# Mutating a minibinder against a Nocardia DUF7336 protein

The binder covered a stretch of beta strands on its target, a DUF7336 domain-containing protein from Nocardia, along with an acidic patch on a helix and loops bearing aromatic side chains. All structures and binding effects described here were computed by a predictive model, not measured.

Target sequence: MRYVYVLDHWYELDNGTEIVRTIGLYSTELAAEQAVARMKDLPGFRDRPDSFNIDRYTVGKDHWAEGFFIPEH

Starting binder sequence: GPPYEDLDVPEKSKEVLRKALAMALGGDEKAAAAVLKKLMSLSPEEQKKEMKKFMAEVAKRGASTKAQTMAQHAMIRLHDDFEEALERRAQ

Binder helix 4 lay across the strands, helix 3 met the target's loop residues W64, E66 and F69, and helix 1 reached target E29 and E33. Each step mutated the incumbent, the best binder so far, and mutations were carried forward only where stated.

## Step 1

M55->W and Q72->W replaced residues lying against target W64, while K66->V replaced one touching target W10 and E18. In terms of predicted binding, the trio was a step backward from the incumbent. W55 spread across more of the target loop and V66 kept its neighbors, but W72 lost the hydrogen bond to the target's W64 backbone, a possible cause.

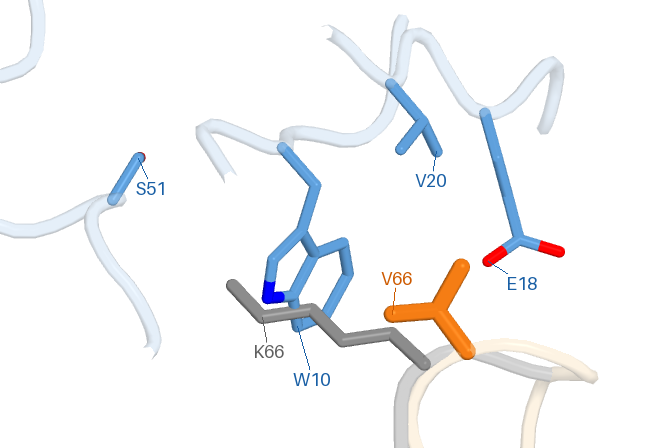
K66->V near target W10 and E18, with the old side chain gray, the new one orange and target residues blue. These views use one predicted model apiece and draw its polar contacts as dashes; the text counts only contacts that most of the models share.

## Step 2

A56->I and A59->I enlarged alanines resting on target F69, and K66->V shortened the lysine beside target W10. Compared with the incumbent, these mutations were predicted to reduce affinity sharply. I59 reached target P71, but I56 only grazed F69 and V66 lost the backbone hydrogen bond to target E18. The bulkier side chains may have displaced the loop.

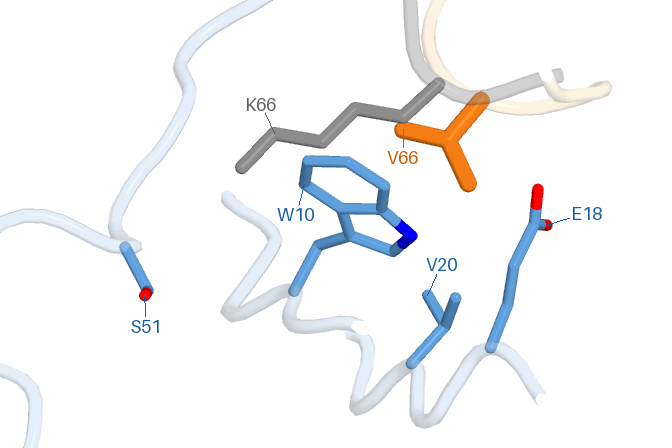
K66->V beside target W10, E18 and V20.

## Step 3

A59->S altered a contact with target F69, and R77->G removed an arginine that formed a salt bridge with target E29 and leaned on target R56. Afterward, the binder was predicted to bind far more loosely. It could not be placed reliably on the target. Glycine offers no side chain and may also have weakened helix 4.

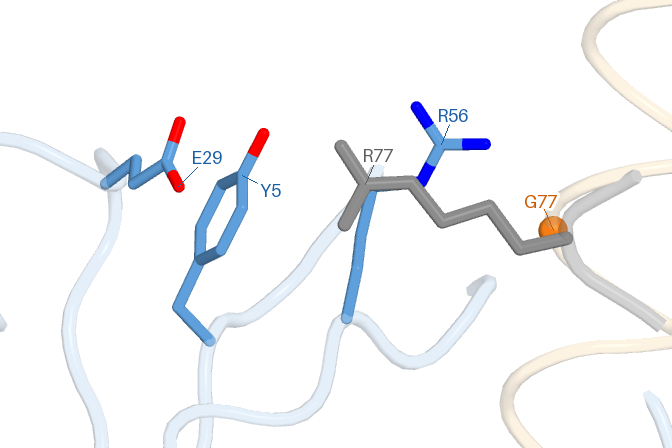
R77->G with target Y5, E29 and R56.

## Step 4

A56->Q changed a neighbor of target F69, T65->K a backbone partner of target E18, and H73->N a residue nestled among target D55, Y57 and H63. Together they were predicted to favor complex formation, and the variant became the incumbent. Where histidine had hydrogen-bonded only to Y57, N73 also bonded to D55 and H63. Its compact amide, both donor and acceptor, plausibly suited this polar pocket, although no mutation was tested alone.

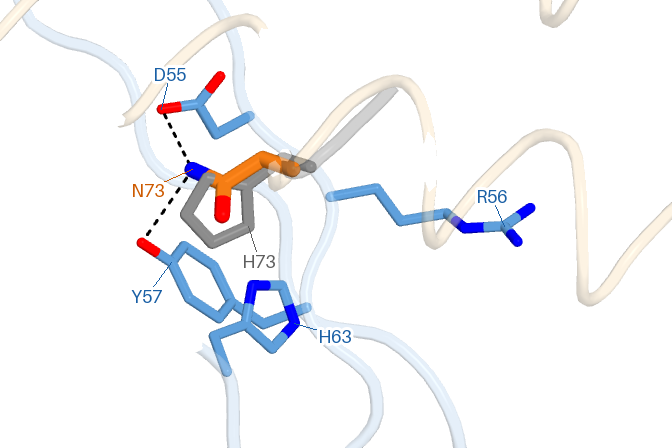
H73->N among target D55, Y57 and H63.

## Step 5

K12->Y and D80->E replaced the salt-bridge partners of target E33 and K61, respectively. With them, the binder was expected to bind about as before, and the incumbent stayed. Y12 hydrogen-bonded to target E29, while E80 kept K61 and added target R56 and T58. These gains perhaps offset the lost bridge to E33.

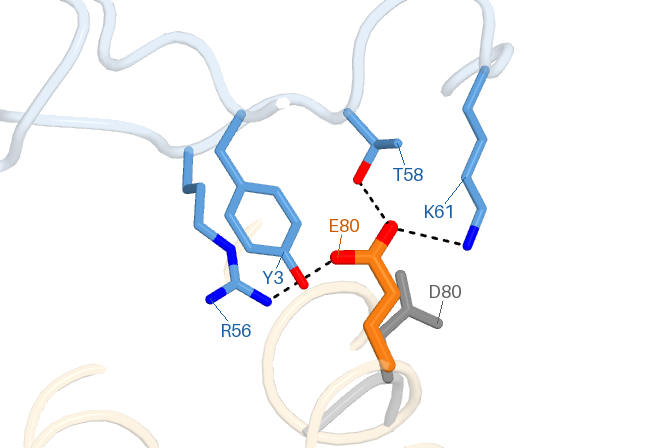
D80->E near target R56, T58 and K61.

## Step 6

K12->I removed the charge paired with target E33, and K52->E reversed the one paired with target E66. Put simply, the pair was expected to make the binder stick much less tightly. I12 still touched target E29, but the binder shifted and helix 3 lost packing against target W64 and F69. Repulsion between binder E52 and target E66 may have contributed.

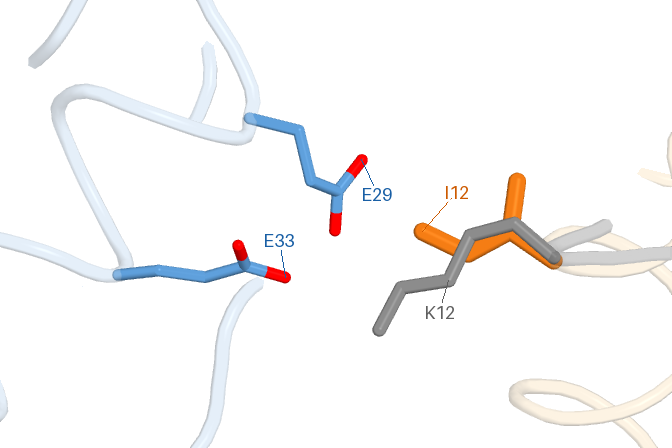
K12->I beside target E29 and E33.

## Step 7

Q72->E added charge beside target W64, and R77->Q neutralized the partner of target E29. In terms of modelled binding, this was a large step backward. E72 retained its bond to the W64 backbone, and Q77 touched target R56 but formed no salt bridge. A more negative binder probably suited this largely acidic surface poorly.

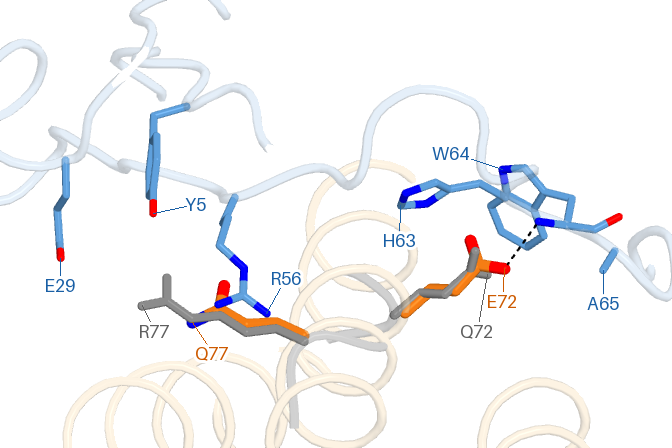
Q72->E and R77->Q with target E29, R56 and W64.

## Step 8

T69->Y enlarged a residue that skimmed target Y57 and W64, and M70->K replaced one lying on target W10 and N53. Relative to the incumbent, the pair was predicted to reduce affinity. Y69 reached target W10 and W64, and K70 hydrogen-bonded to N53, but binder positions 23 and 70 lost W10. The tyrosine may have displaced better-fitting methionine contacts.

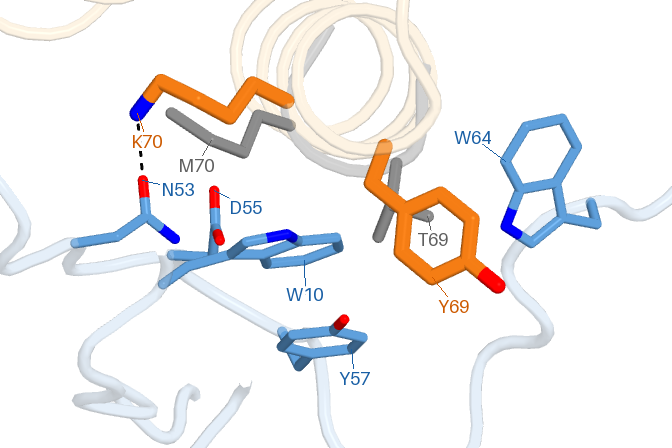
M70->K and T69->Y near target W10, N53 and W64.

## Step 9

K52->Y replaced the lysine paired with target E66, and S64->R a loop serine hydrogen-bonded to target E18. After these mutations, the binder was expected to bind much more loosely. R64 found a salt bridge with target E12, but Y52 made no lasting contact. Helix 3 also lost packing on target W64 and F69, which probably outweighed the new bridge.

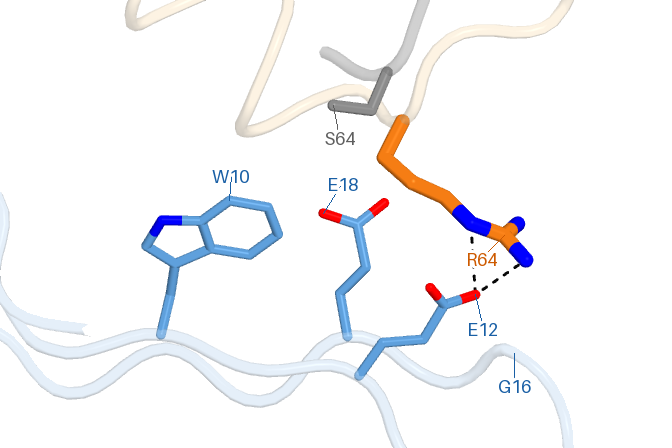
S64->R beside target E12 and E18.

## Step 10

M23->V shortened a side chain touching target W10, and R77->Y replaced the arginine bridging to target E29. As modelled, the combination strongly disfavored complex formation. No dependable bound arrangement emerged, so contacts could not explain the result.

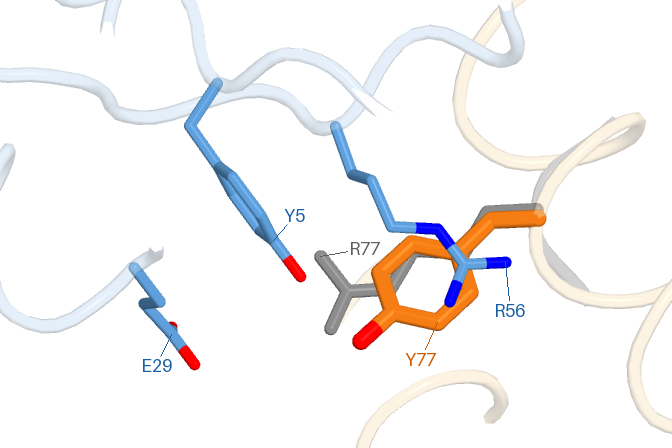
R77->Y with target Y5, E29 and R56.

## Step 11

I76->T changed a residue against target K61 and H63, while R77->Y and D80->E changed the partners of target E29 and K61. With these, the binder was expected to bind far less avidly. T76 kept only H63, and E80 again added target R56 and T58. Y77 could not form the salt bridge to E29, a plausible source of the loss.

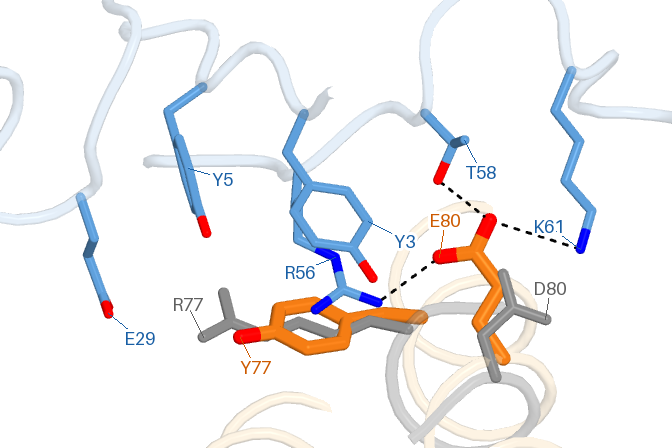
D80->E and R77->Y near target E29, R56, T58 and K61.

## Step 12

M55->I and Q68->H both altered residues resting on target W64. Put simply, they were predicted to make the binder stick less tightly. H68 stayed on the ring, but I55 lost contact, and the hydrogen bond from binder Q72 to the W64 backbone disappeared. Branched isoleucine perhaps lacked methionine's reach.

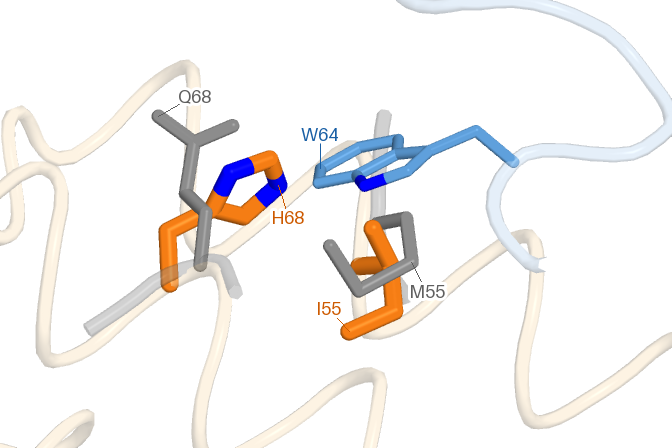
Q68->H and M55->I around target W64.

## Step 13

M23->S, K52->M and Q72->M replaced the partners of target W10, E66 and W64, respectively. In terms of computed binding, the set fell far behind the incumbent. None of the new residues held a stable contact. Giving up nonpolar packing, charge pairing and hydrogen bonding together probably explained the decline.

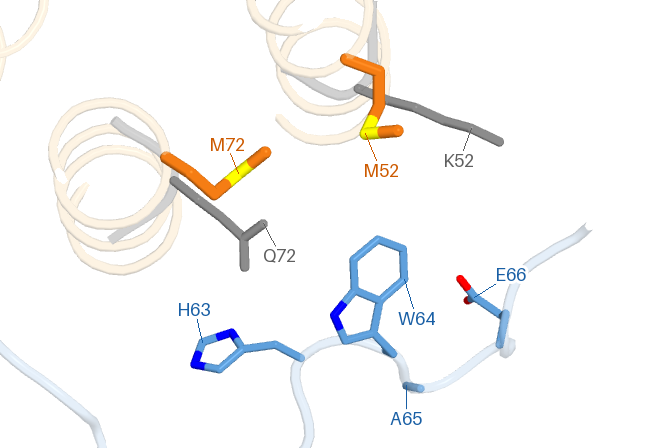
Q72->M and K52->M near target W64 and E66.

## Step 14

M23->I changed the residue against target W10, and K65->H one whose backbone bonded to target E18. Compared with the incumbent, the pair was predicted to enhance affinity, and both were carried forward. I23 remained on W10, while H65 only brushed E18. The less flexible isoleucine may have packed more economically, but the contacts showed no clear cause.

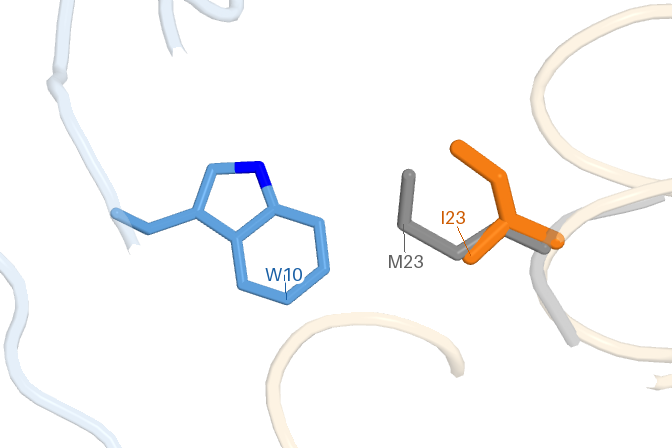
M23->I beside target W10.

## Step 15

K66->Q neutralized a lysine that by now bridged to target D8 and D55, and R77->M neutralized the partner of target E29. Afterward, the binder was predicted to bind far more loosely. Its position on the target became uncertain, presumably because neither replacement could pair charges with those carboxylates.

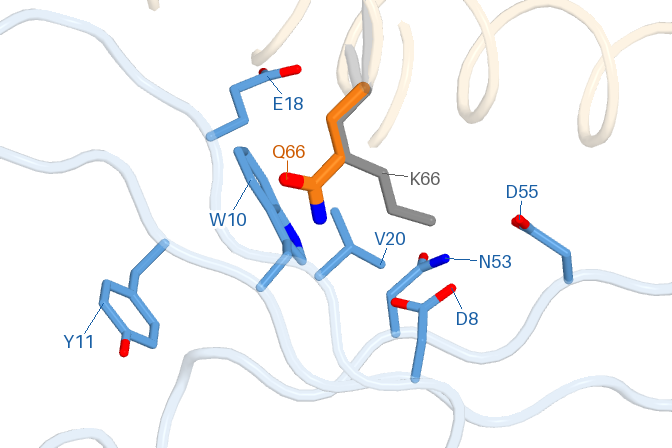
K66->Q, laid onto the earlier design's pose, near target D8, W10 and D55.

## Step 16

E5->S changed a loop residue with no regular target contact, K52->M the partner of target E66, and K66->R the partner of target D8 and D55. The set was expected to disfavor complex formation strongly. S5 stayed clear and R66 kept its bridges, but M52 moved onto target W64, F68 and F69 as the binder shifted. Losing the E66 bridge may have let helix 3 slip.

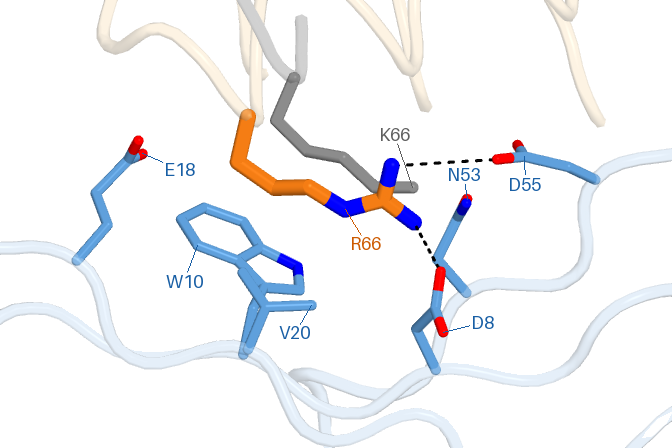
K66->R with target D8, W10 and D55.

## Step 17

Q72->H replaced a residue against target H63 and W64, and D81->Q an aspartate paired with target R56. With both, the binder was predicted to bind less avidly. H72 preserved the glutamine's contacts, whereas Q81 scarcely reached R56, making the lost salt bridge the likelier cause.

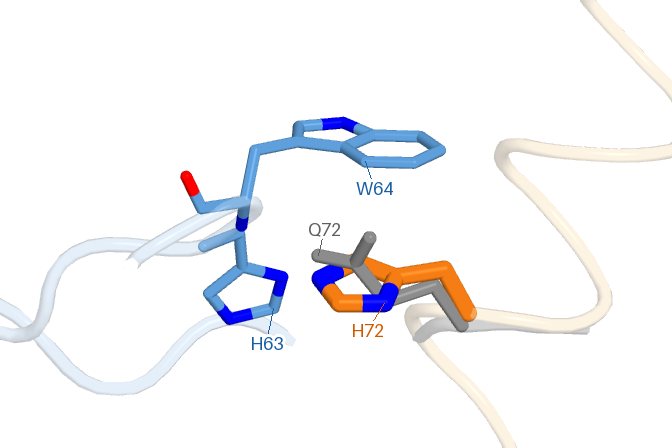
Q72->H beside target H63 and W64.

## Step 18

I23->V trimmed the contact with target W10, A59->E put a charge by target F69, and K66->R changed the partner of target D8 and D55. Put simply, the binder was expected to stick less tightly. Those contacts survived, and E59 added a hydrogen bond to the F69 backbone, so the cause was unclear. Partly burying a carboxylate among aromatic rings was one possibility.

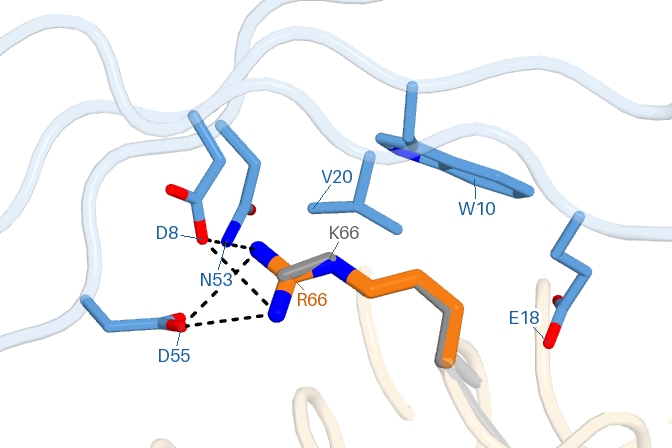
K66->R near target D8, E18 and D55.

## Step 19

K12->D reversed the charge beside target E29 and E33, Q56->A restored alanine against target F69, and K66->R again changed the partner of target D8 and D55. In terms of predicted binding, this was a major step backward. A56 and R66 kept their contacts, but D12 lost the E33 bridge and sat near E29, suggesting charge repulsion.

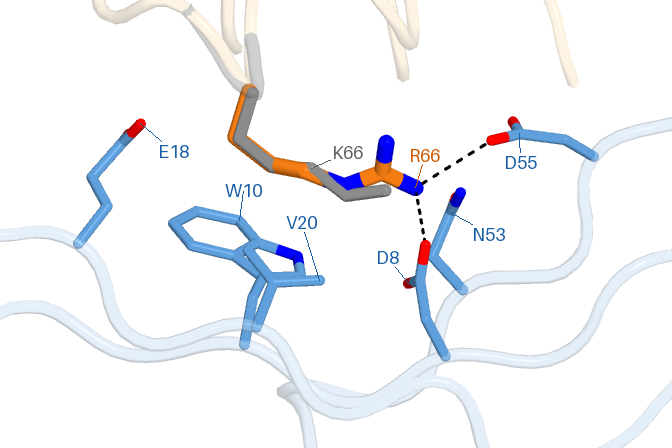
K66->R among target D8, W10, E18 and D55.

## What the target favored

The best design came from step 14 and carried M23->I, A56->Q, T65->H and H73->N. Its interface was modelled with confidence, and its predicted binding was far better than that of the start.

Final binder sequence: GPPYEDLDVPEKSKEVLRKALAIALGGDEKAAAAVLKKLMSLSPEEQKKEMKKFMQEVAKRGASHKAQTMAQNAMIRLHDDFEEALERRAQ

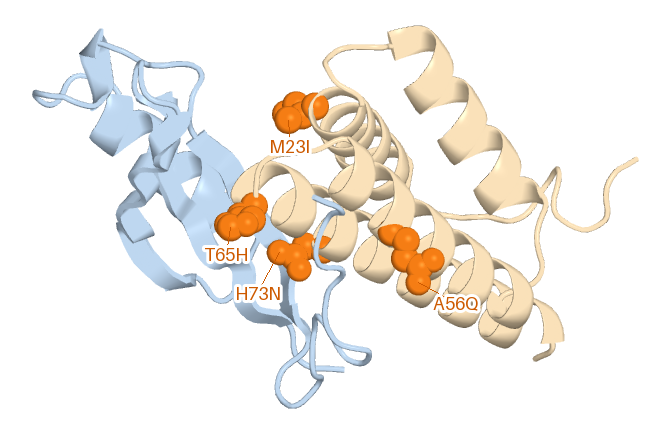
The final complex, with the target pale blue, the binder pale orange and side chains differing from the start as orange spheres.

Because mutations always came in groups, preferences at single positions remained inferences. The predictions favored complementary charges: binder R77 against target E29, binder K52 against target E66, binder K66 against target D8 and D55, and acids at binder positions 80 and 81 against target K61 and R56. Binder K12 suited the acidic helix, though tyrosine was tolerated alongside D80->E.

Between these charges, the predictions favored amides at binder N73, in the polar pocket, and binder Q72, beside the target's W64 backbone. They favored nonpolar side chains against the aromatic rings: binder I23 and M70 on target W10, binder M55 on target W64, and the small binder A59 on target F69.

Above all, the predictions argued against replacing binder R77 or K52, since every variant lacking either fared far worse. They also discouraged acids facing the target's acidic patches, and new contacts bought at the expense of helix 3's hold on the aromatic loop.